# Design review: a nanobody against a PEP-CTERM domain

The target is the PEP-CTERM protein-sorting domain from Chthonomonas.

Target sequence: MRRFPVTVRSALATTVVAGGLWLLGGNVSKAQLNFTLANSSPHVPVGTTFQFFATLTNTDPNNSISLDSDSFTYTDPNAASNFTDNFANTPLTLNPSGQSGDSWTGDLFDVTVPANYVPGTVYTGSYTINFTDNGVSSSVTQNFSVTVASNASTPELSSLLGLGLLVTGGVWSYRRHRRYEVVED

Starting nanobody, numbered sequentially along the chain: QVQLVESGGGSVQAGGSLRLSCAASGKTSSITQMGWFRQAPGKEREGVAALRTDNGSTYYADSVKGRFTVSLDNAKNTVYLQMNSLKPEDTALYYCAALVQSDVINGYRDSKYYWGQGTQVTVSA

This is the structural model for those sequences.
Amino acid sequence: MRRFPVTVRSALATTVVAGGLWLLGGNVSKAQLNFTLANSSPHVPVGTTFQFFATLTNTDPNNSISLDSDSFTYTDPNAASNFTDNFANTPLTLNPSGQSGDSWTGDLFDVTVPANYVPGTVYTGSYTINFTDNGVSSSVTQNFSVTVASNASTPELSSLLGLGLLVTGGVWSYRRHRRYEVVED
Amino acid sequence: QVQLVESGGGSVQAGGSLRLSCAASGKTSSITQMGWFRQAPGKEREGVAALRTDNGSTYYADSVKGRFTVSLDNAKNTVYLQMNSLKPEDTALYYCAALVQSDVINGYRDSKYYWGQGTQVTVSA
């Protein structure tokens, strides 16, 4: 026990820690804002737009979080036309964890894949939210990718992956049957 | 640059109504959201209501749903907060906020909030 286990990602600061904060999965154990994407790597058919749904959760039980700013990068040369930033859908603040309004789920950004794009091409990006918790500014980032897929009339794995997150909620499964899985072919 | 000027605060008895206004000037074409947050003495600031400028979608805090209405006059770049059925708990300094989005340059964009100076709302029991 004299030597710390190198394979442990925990910091010394916690007891049962076991880890405490540092042993938790994910890369933002100390961030008070949990940021997740419902599908971070969709296959998007040419001529369609994909909505990146996100969940933002304040994990601080004592302080509200203000959502101060965002930024993104995206490798599509036509990002000015093809990336829609919907940060305006987010609330100005998230209430302390455990209170009503401590989380938000919604459409955070959209990616349009024009009809003339080449199936199999992959574009990548990142989305960063800057926030303040108890007067301390911080940020969280999610990486994403878009794989261009053929025409939407063919069911694609990306559509199934999007529905996969709905399996956790059930509510989204009906959408697949009515909106994305109307197959003529 | 964006400048925000709030007005319409004041004192009112519980059950009363007030209407806040916030006029934006400057590079207003870059504004993607306008809204309101509030801070009472000794409390954390709280987002109250917001509205997207491109499609009119709205957000309301649970504590004000059904009582407050946010609206936008695009021609005047002015957001309003109609506050009805006011309670002593609504007493706070109310700030207008505008979310300003940069141009996309080399696949990069950011957005950030600008705030007004605030207008006081006081609700007596």

All structures and effects on binding described here are computed predictions, not measurements.

## CDR1, CDR2 and the CDR3 strand

Round 1 tries Y59R/R109N, and the predicted effect on binding is a reduction against the starting design, which remains the template (the best design so far). In CDR2, Y59 rests against target P91, whereas R59 hydrogen bonds to the backbone of target A88, N89 and T90. In CDR3, N109 keeps the arginine's backbone pairing and packing with target F72. The pose shifts and binder Q33 loses its bonds to target A88 and T90, so R59 may be competing for the same backbone.

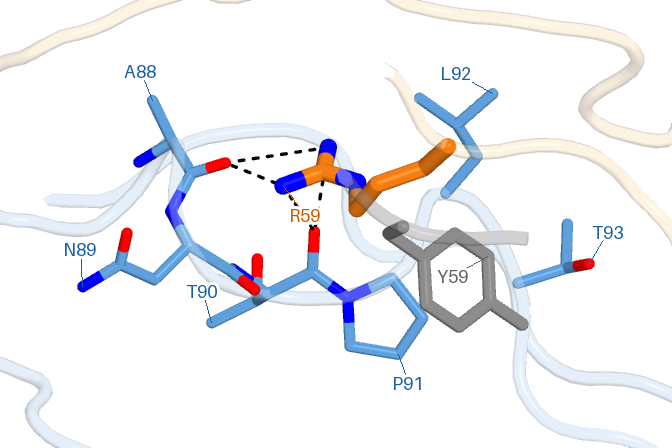
Y59R beside target A88 to T93, with the old side chain gray, the new one orange and target residues blue. Each close-up shows one of several predicted models, with close polar atoms joined by dashes; only those that persist from model to model count as bonds in the text.

With R52H/Y108F in round 2, the modelled association seems to deteriorate sharply. In the template, R52 of CDR2 hydrogen bonds to target N86 and N89, while Y108 of CDR3 lies against target S71. Histidine has less reach than arginine, and phenylalanine lacks the tyrosine hydroxyl. Either could matter, but the variant cannot be placed reliably enough to read its contacts.

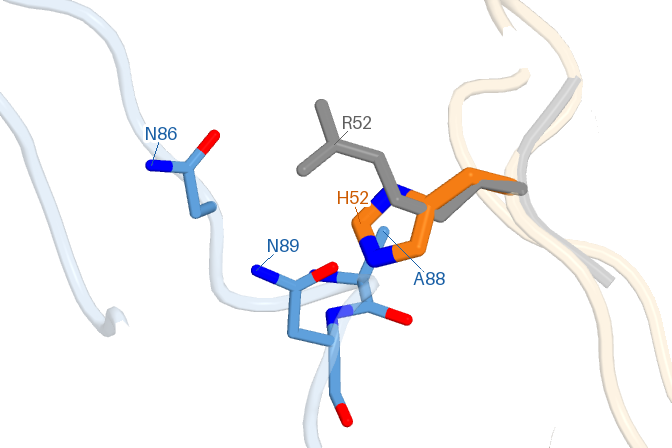
R52H overlaid on the template's pose, near target N86, A88 and N89.

In round 3, Q33F/R52T is predicted to be strongly unfavorable for binding. Q33 in CDR1 hydrogen bonds to the backbone of target A88 and T90, which a phenylalanine side chain cannot do. Threonine is probably too short to replace R52 at target N86 and N89. No dependable pose emerges, plausibly because both mutations remove polar contacts around the same short target helix.

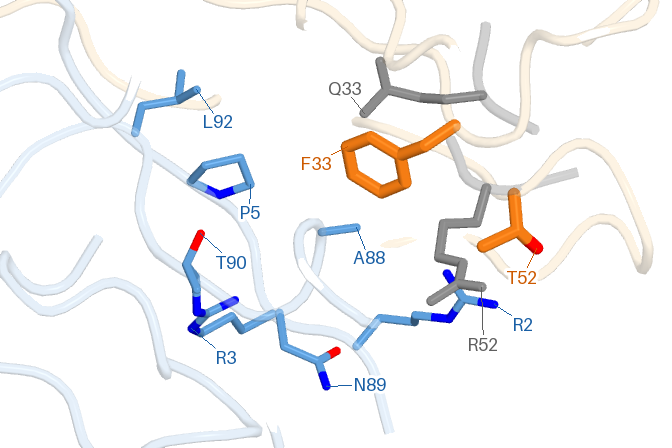
Q33F/R52T with target residues including A88, N89, T90 and L92.

The modelled interaction of the Y108F/S111T variant, in round 4, loses much of the template's strength. Binder S111 pairs with the backbone of target D70 and also hydrogen bonds to the D70 and D85 side chains. Threonine keeps a hydroxyl, but its extra methyl may crowd this site. The variant's placement is uncertain, and Y108F, next to target S71, could equally be responsible.

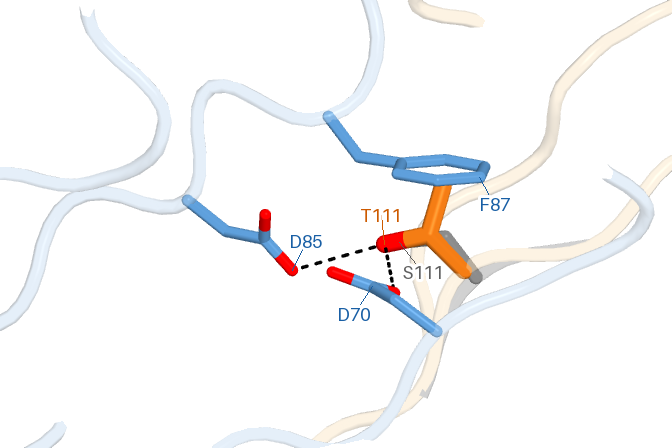
S111T with target D70, D85 and F87.

For Q33Y/D110H in round 5, the computed effect on binding is a large reduction. A rigid ring replaces the flexible amide that reaches the target backbone at A88 and T90, and another replaces the small aspartate lying against target S71. Poor steric fit is a reasonable guess, with no trustworthy pose to confirm it.

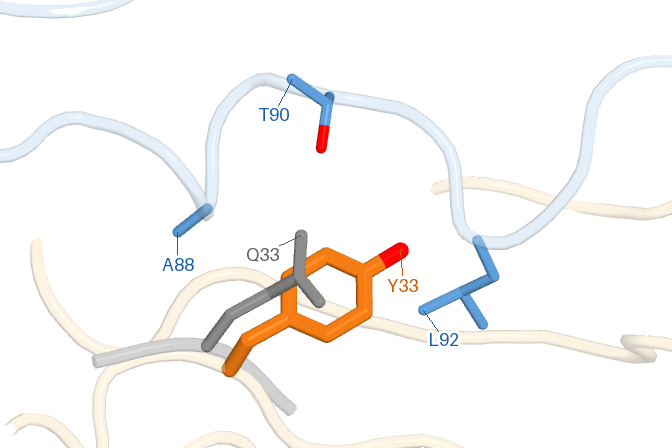
Q33Y with target A88, T90 and L92.

With A50S/R52L in round 6, the predicted association seems to deteriorate severely. A50 in CDR2 only grazes target L92, and serine adds polarity beside that hydrophobic residue. The leucine side chain cannot reproduce the hydrogen bonds of R52 to target N86 and N89. Both are possible costs, although the new contacts are unresolved.

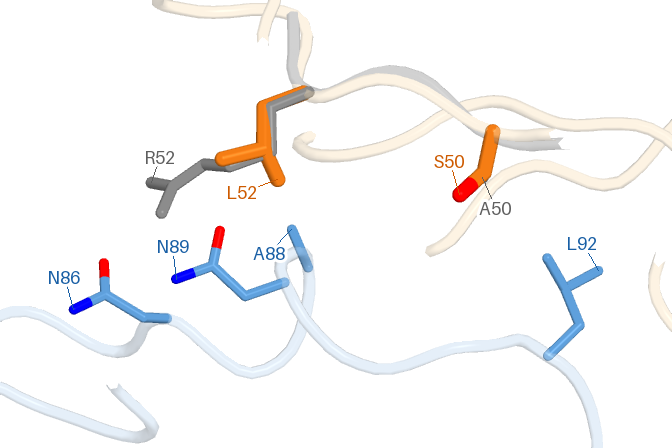
A50S/R52L overlaid on the template's pose, near target N86, A88, N89 and L92.

## Along CDR3

In round 7, G107A/Y113S is expected to be highly unfavorable for binding. Binder Y113 pairs with the backbone of target D68 and nestles against L67, D68 and L92, a surface serine is too small to cover. Binder G107 makes a backbone hydrogen bond with target Y74, perhaps using a conformation that alanine resists. The variant has no reliable placement to distinguish these explanations.

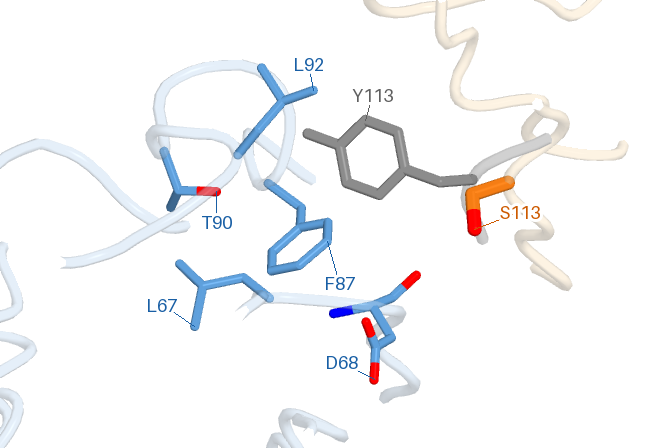
Y113S overlaid on the template's pose, near target L67, D68, F87, T90 and L92.

The predicted interaction of the Q101K/K112N variant, in round 8, is far weaker than the template's. Binder Q101 has only marginal contact with target D85, and binder K112 leans on target S69. These modest contacts do not explain so large a loss, and the variant's pose is uncertain.

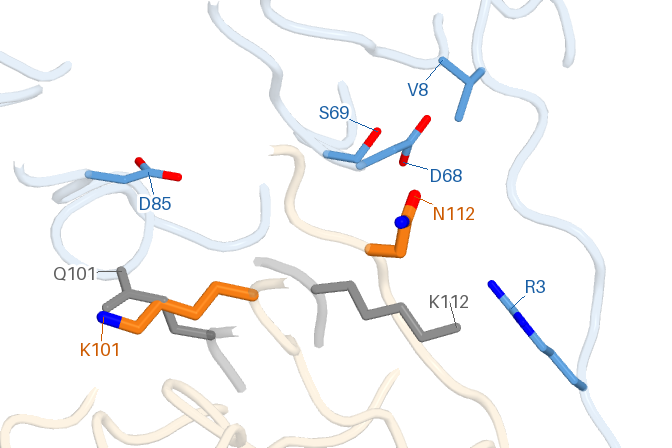
Q101K/K112N with target residues including D68, S69 and D85.

Round 9 brings G107D/D110Y, whose modelled effect on binding is a steep reduction. Aspartate adds charge and restricts the backbone where glycine pairs with target Y74, while tyrosine adds bulk beside target S71. Either might disturb the way CDR3 lies along the target strand, but no credible complex is available to show it.

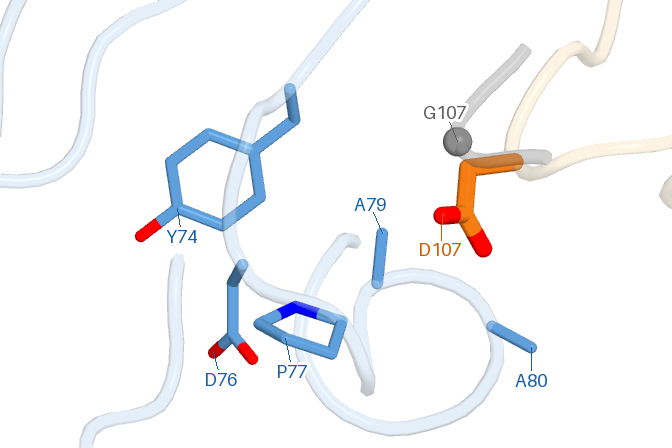
G107D with target Y74, D76, P77, A79 and A80.

With L99N/G107W in round 10, the computed association seems to deteriorate greatly. Binder L99 sits against target F87 and A88, a nonpolar patch that should suit asparagine poorly. Tryptophan puts the largest side chain in place of the glycine at target Y74. The new contacts cannot be established, and the starting design is still the template.

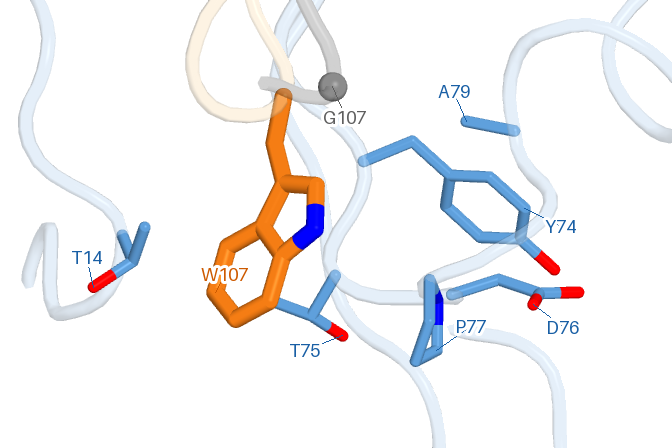
G107W with target residues including Y74, T75, D76 and P77.

## Around the target's helices and strand

In round 11, Q33R/R109Y is predicted to be strongly favorable for binding, and the variant becomes the template. R33 preserves the glutamine's packing against target A88 and its hydrogen bonds to the A88 and T90 backbone, a role suited to a long, flexible donor. Y109 retains the backbone pairing and packing with target F72 and adds a hydrogen bond to the backbone of target A80. Its ring may fit this largely nonpolar patch better than arginine, though neither mutation is tested alone.

The pose also shifts. Binder Y59 gains contact with target L92, while the bonds from binder R45 to target S66 and from binder G107 to target Y74 disappear.

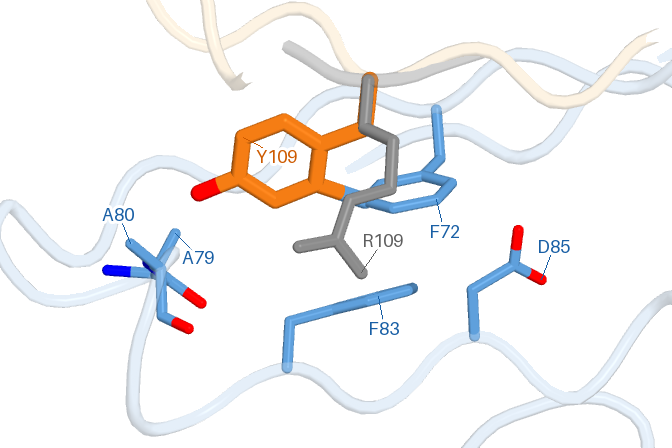
R109Y with target F72, A79, A80, F83 and D85.

The modelled interaction of the V104P/D110E variant, in round 12, gains strength over the template, and both mutations are carried forward. V104 only brushes target A80 by now, and P104 makes no persistent contact. D110 rests on target S71, whereas E110 merely skims D70 and S71. The pose moves again, and binder S111 loses its side-chain bond to target D70. The contacts do not account for the gain, although proline may help hold CDR3 in a useful shape.

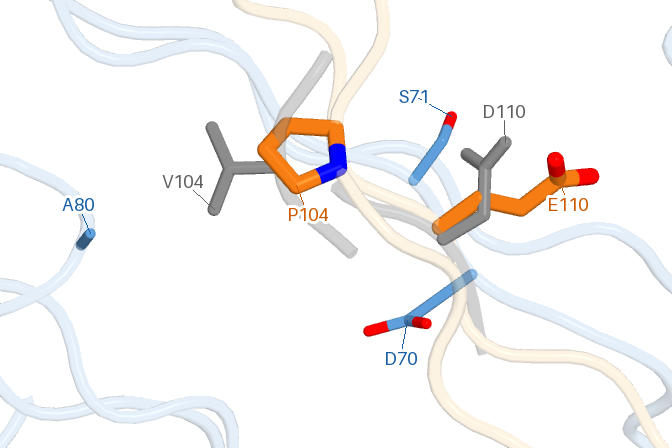
V104P/D110E with target D70, S71 and A80.

For R52K/Y59R in round 13, the predicted effect on binding, judged against the new template, is a large reduction. K52 keeps the arginine's packing against target A88 and its bond to N89. R59 still touches target P91 and gains a bond to the N89 backbone, but gives up the tyrosine's contact with L92. Elsewhere, binder S111 regains its bond to target D70, while binder G47 and Y113 lose contact with target T93 and L67, respectively. Poorer hydrophobic packing may outweigh the added bonds.

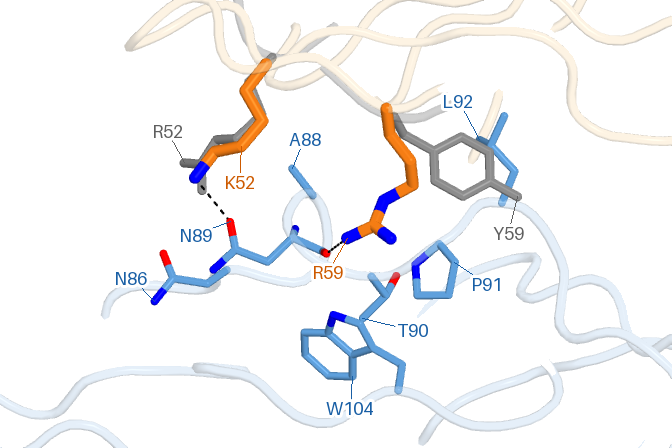
R52K/Y59R with target residues including A88, N89, P91 and L92.

With R33M/Y109R in round 14, the modelled association seems to deteriorate drastically. The methionine side chain cannot donate hydrogen bonds to the backbone of target A88 and T90. Restoring R109 removes the ring that now lies against target F72 and A79. Both changes could contribute, but the variant's pose is too uncertain to inspect.

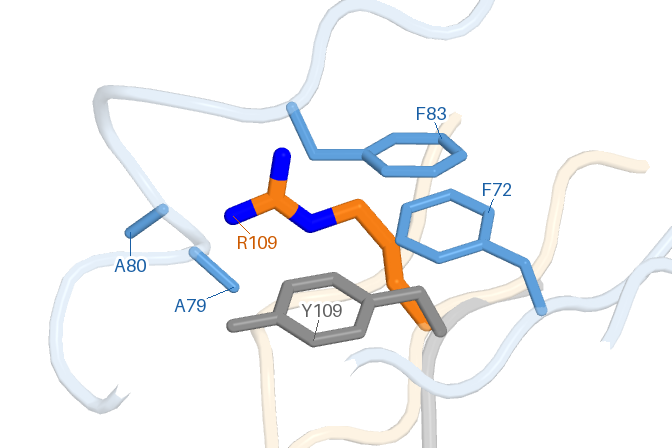
Y109R with target F72, A79, A80 and F83.

In round 15, Y109K/E110D is computed to be unfavorable for binding. K109 makes only glancing contact with target F72 and D85, losing the tyrosine's packing and its backbone pairing with F72. D110 settles back against target S71. The result fits a preference for a ring at binder position 109, although reversing a round 12 mutation may also cost something.

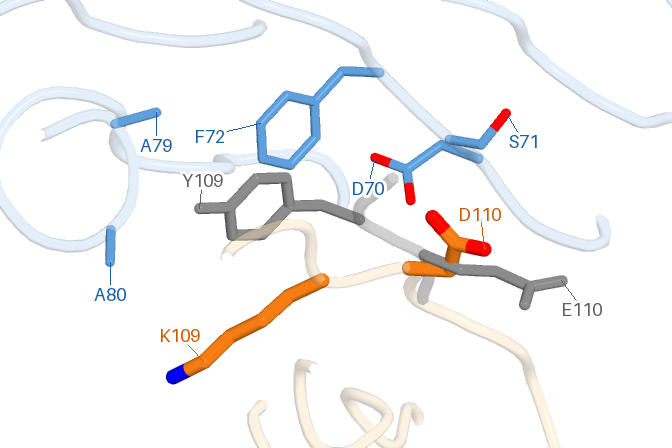
Y109K/E110D with target D70, S71, F72, A79 and A80.

The predicted interaction of the R52L/S111P variant, in round 16, loses a great deal of strength against the template. Proline has neither the backbone NH for pairing with target D70 nor the hydroxyl that S111 offers target D85. Leucine cannot maintain the bond from R52 to target N89. These losses are inferred from chemistry, since the variant finds no convincing pose.

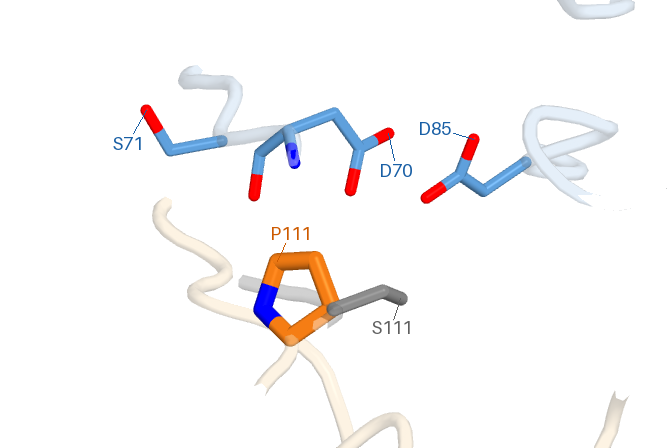
S111P overlaid on the template's pose, near target D70, S71 and D85.

## The whole interface

The best design is the round 12 template, carrying Q33R/V104P/R109Y/D110E. Its interface is modelled with confidence, and its predicted binding is far better than that of the starting design.

Final sequence: QVQLVESGGGSVQAGGSLRLSCAASGKTSSITRMGWFRQAPGKEREGVAALRTDNGSTYYADSVKGRFTVSLDNAKNTVYLQMNSLKPEDTALYYCAALVQSDPINGYYESKYYWGQGTQVTVSA

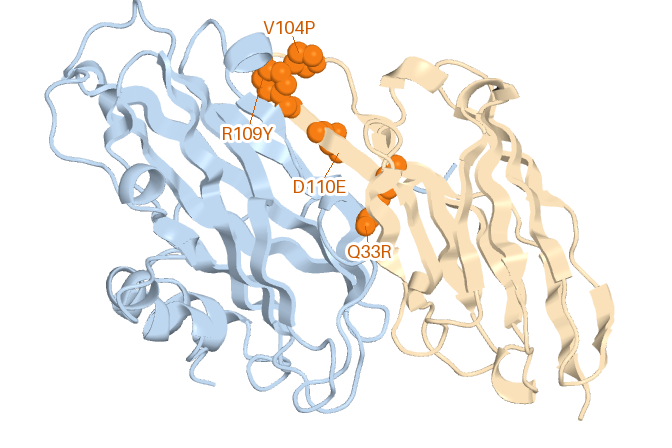
The final complex, with the target pale blue, the binder pale orange and side chains that differ from the start as orange spheres.

The predictions favor a CDR3 that pairs along the target strand, with binder Y109, S111 and Y113 bonding to the backbone of target F72, D70 and D68. The preferred side chains appear to be aromatic at 109 and 113, and small with a hydroxyl at 111, facing target D85. Binder Y108 and K112 add packing along that strand. P104 and E110 are favored as a pair, despite making little contact.

Around target A88 to T90, the predictions favor long hydrogen-bond donors, with arginine at binder positions 33 and 52. Nonpolar contacts flank them: binder L99 covers target F87 and A88, while binder F37, A50 and Y59 gather around target L92. Framework residues E44, G47 and D62 add hydrogen bonds to target loops.

Every mutation was tried in a pair, so the warnings are provisional. The predictions argue against aromatics or methionine at binder position 33, shorter replacements for R52, arginine at 59, small polar residues at 99 or 113, and threonine or proline at 111. They also favor leaving G107, Y108 and the Q101/K112 pair as they are.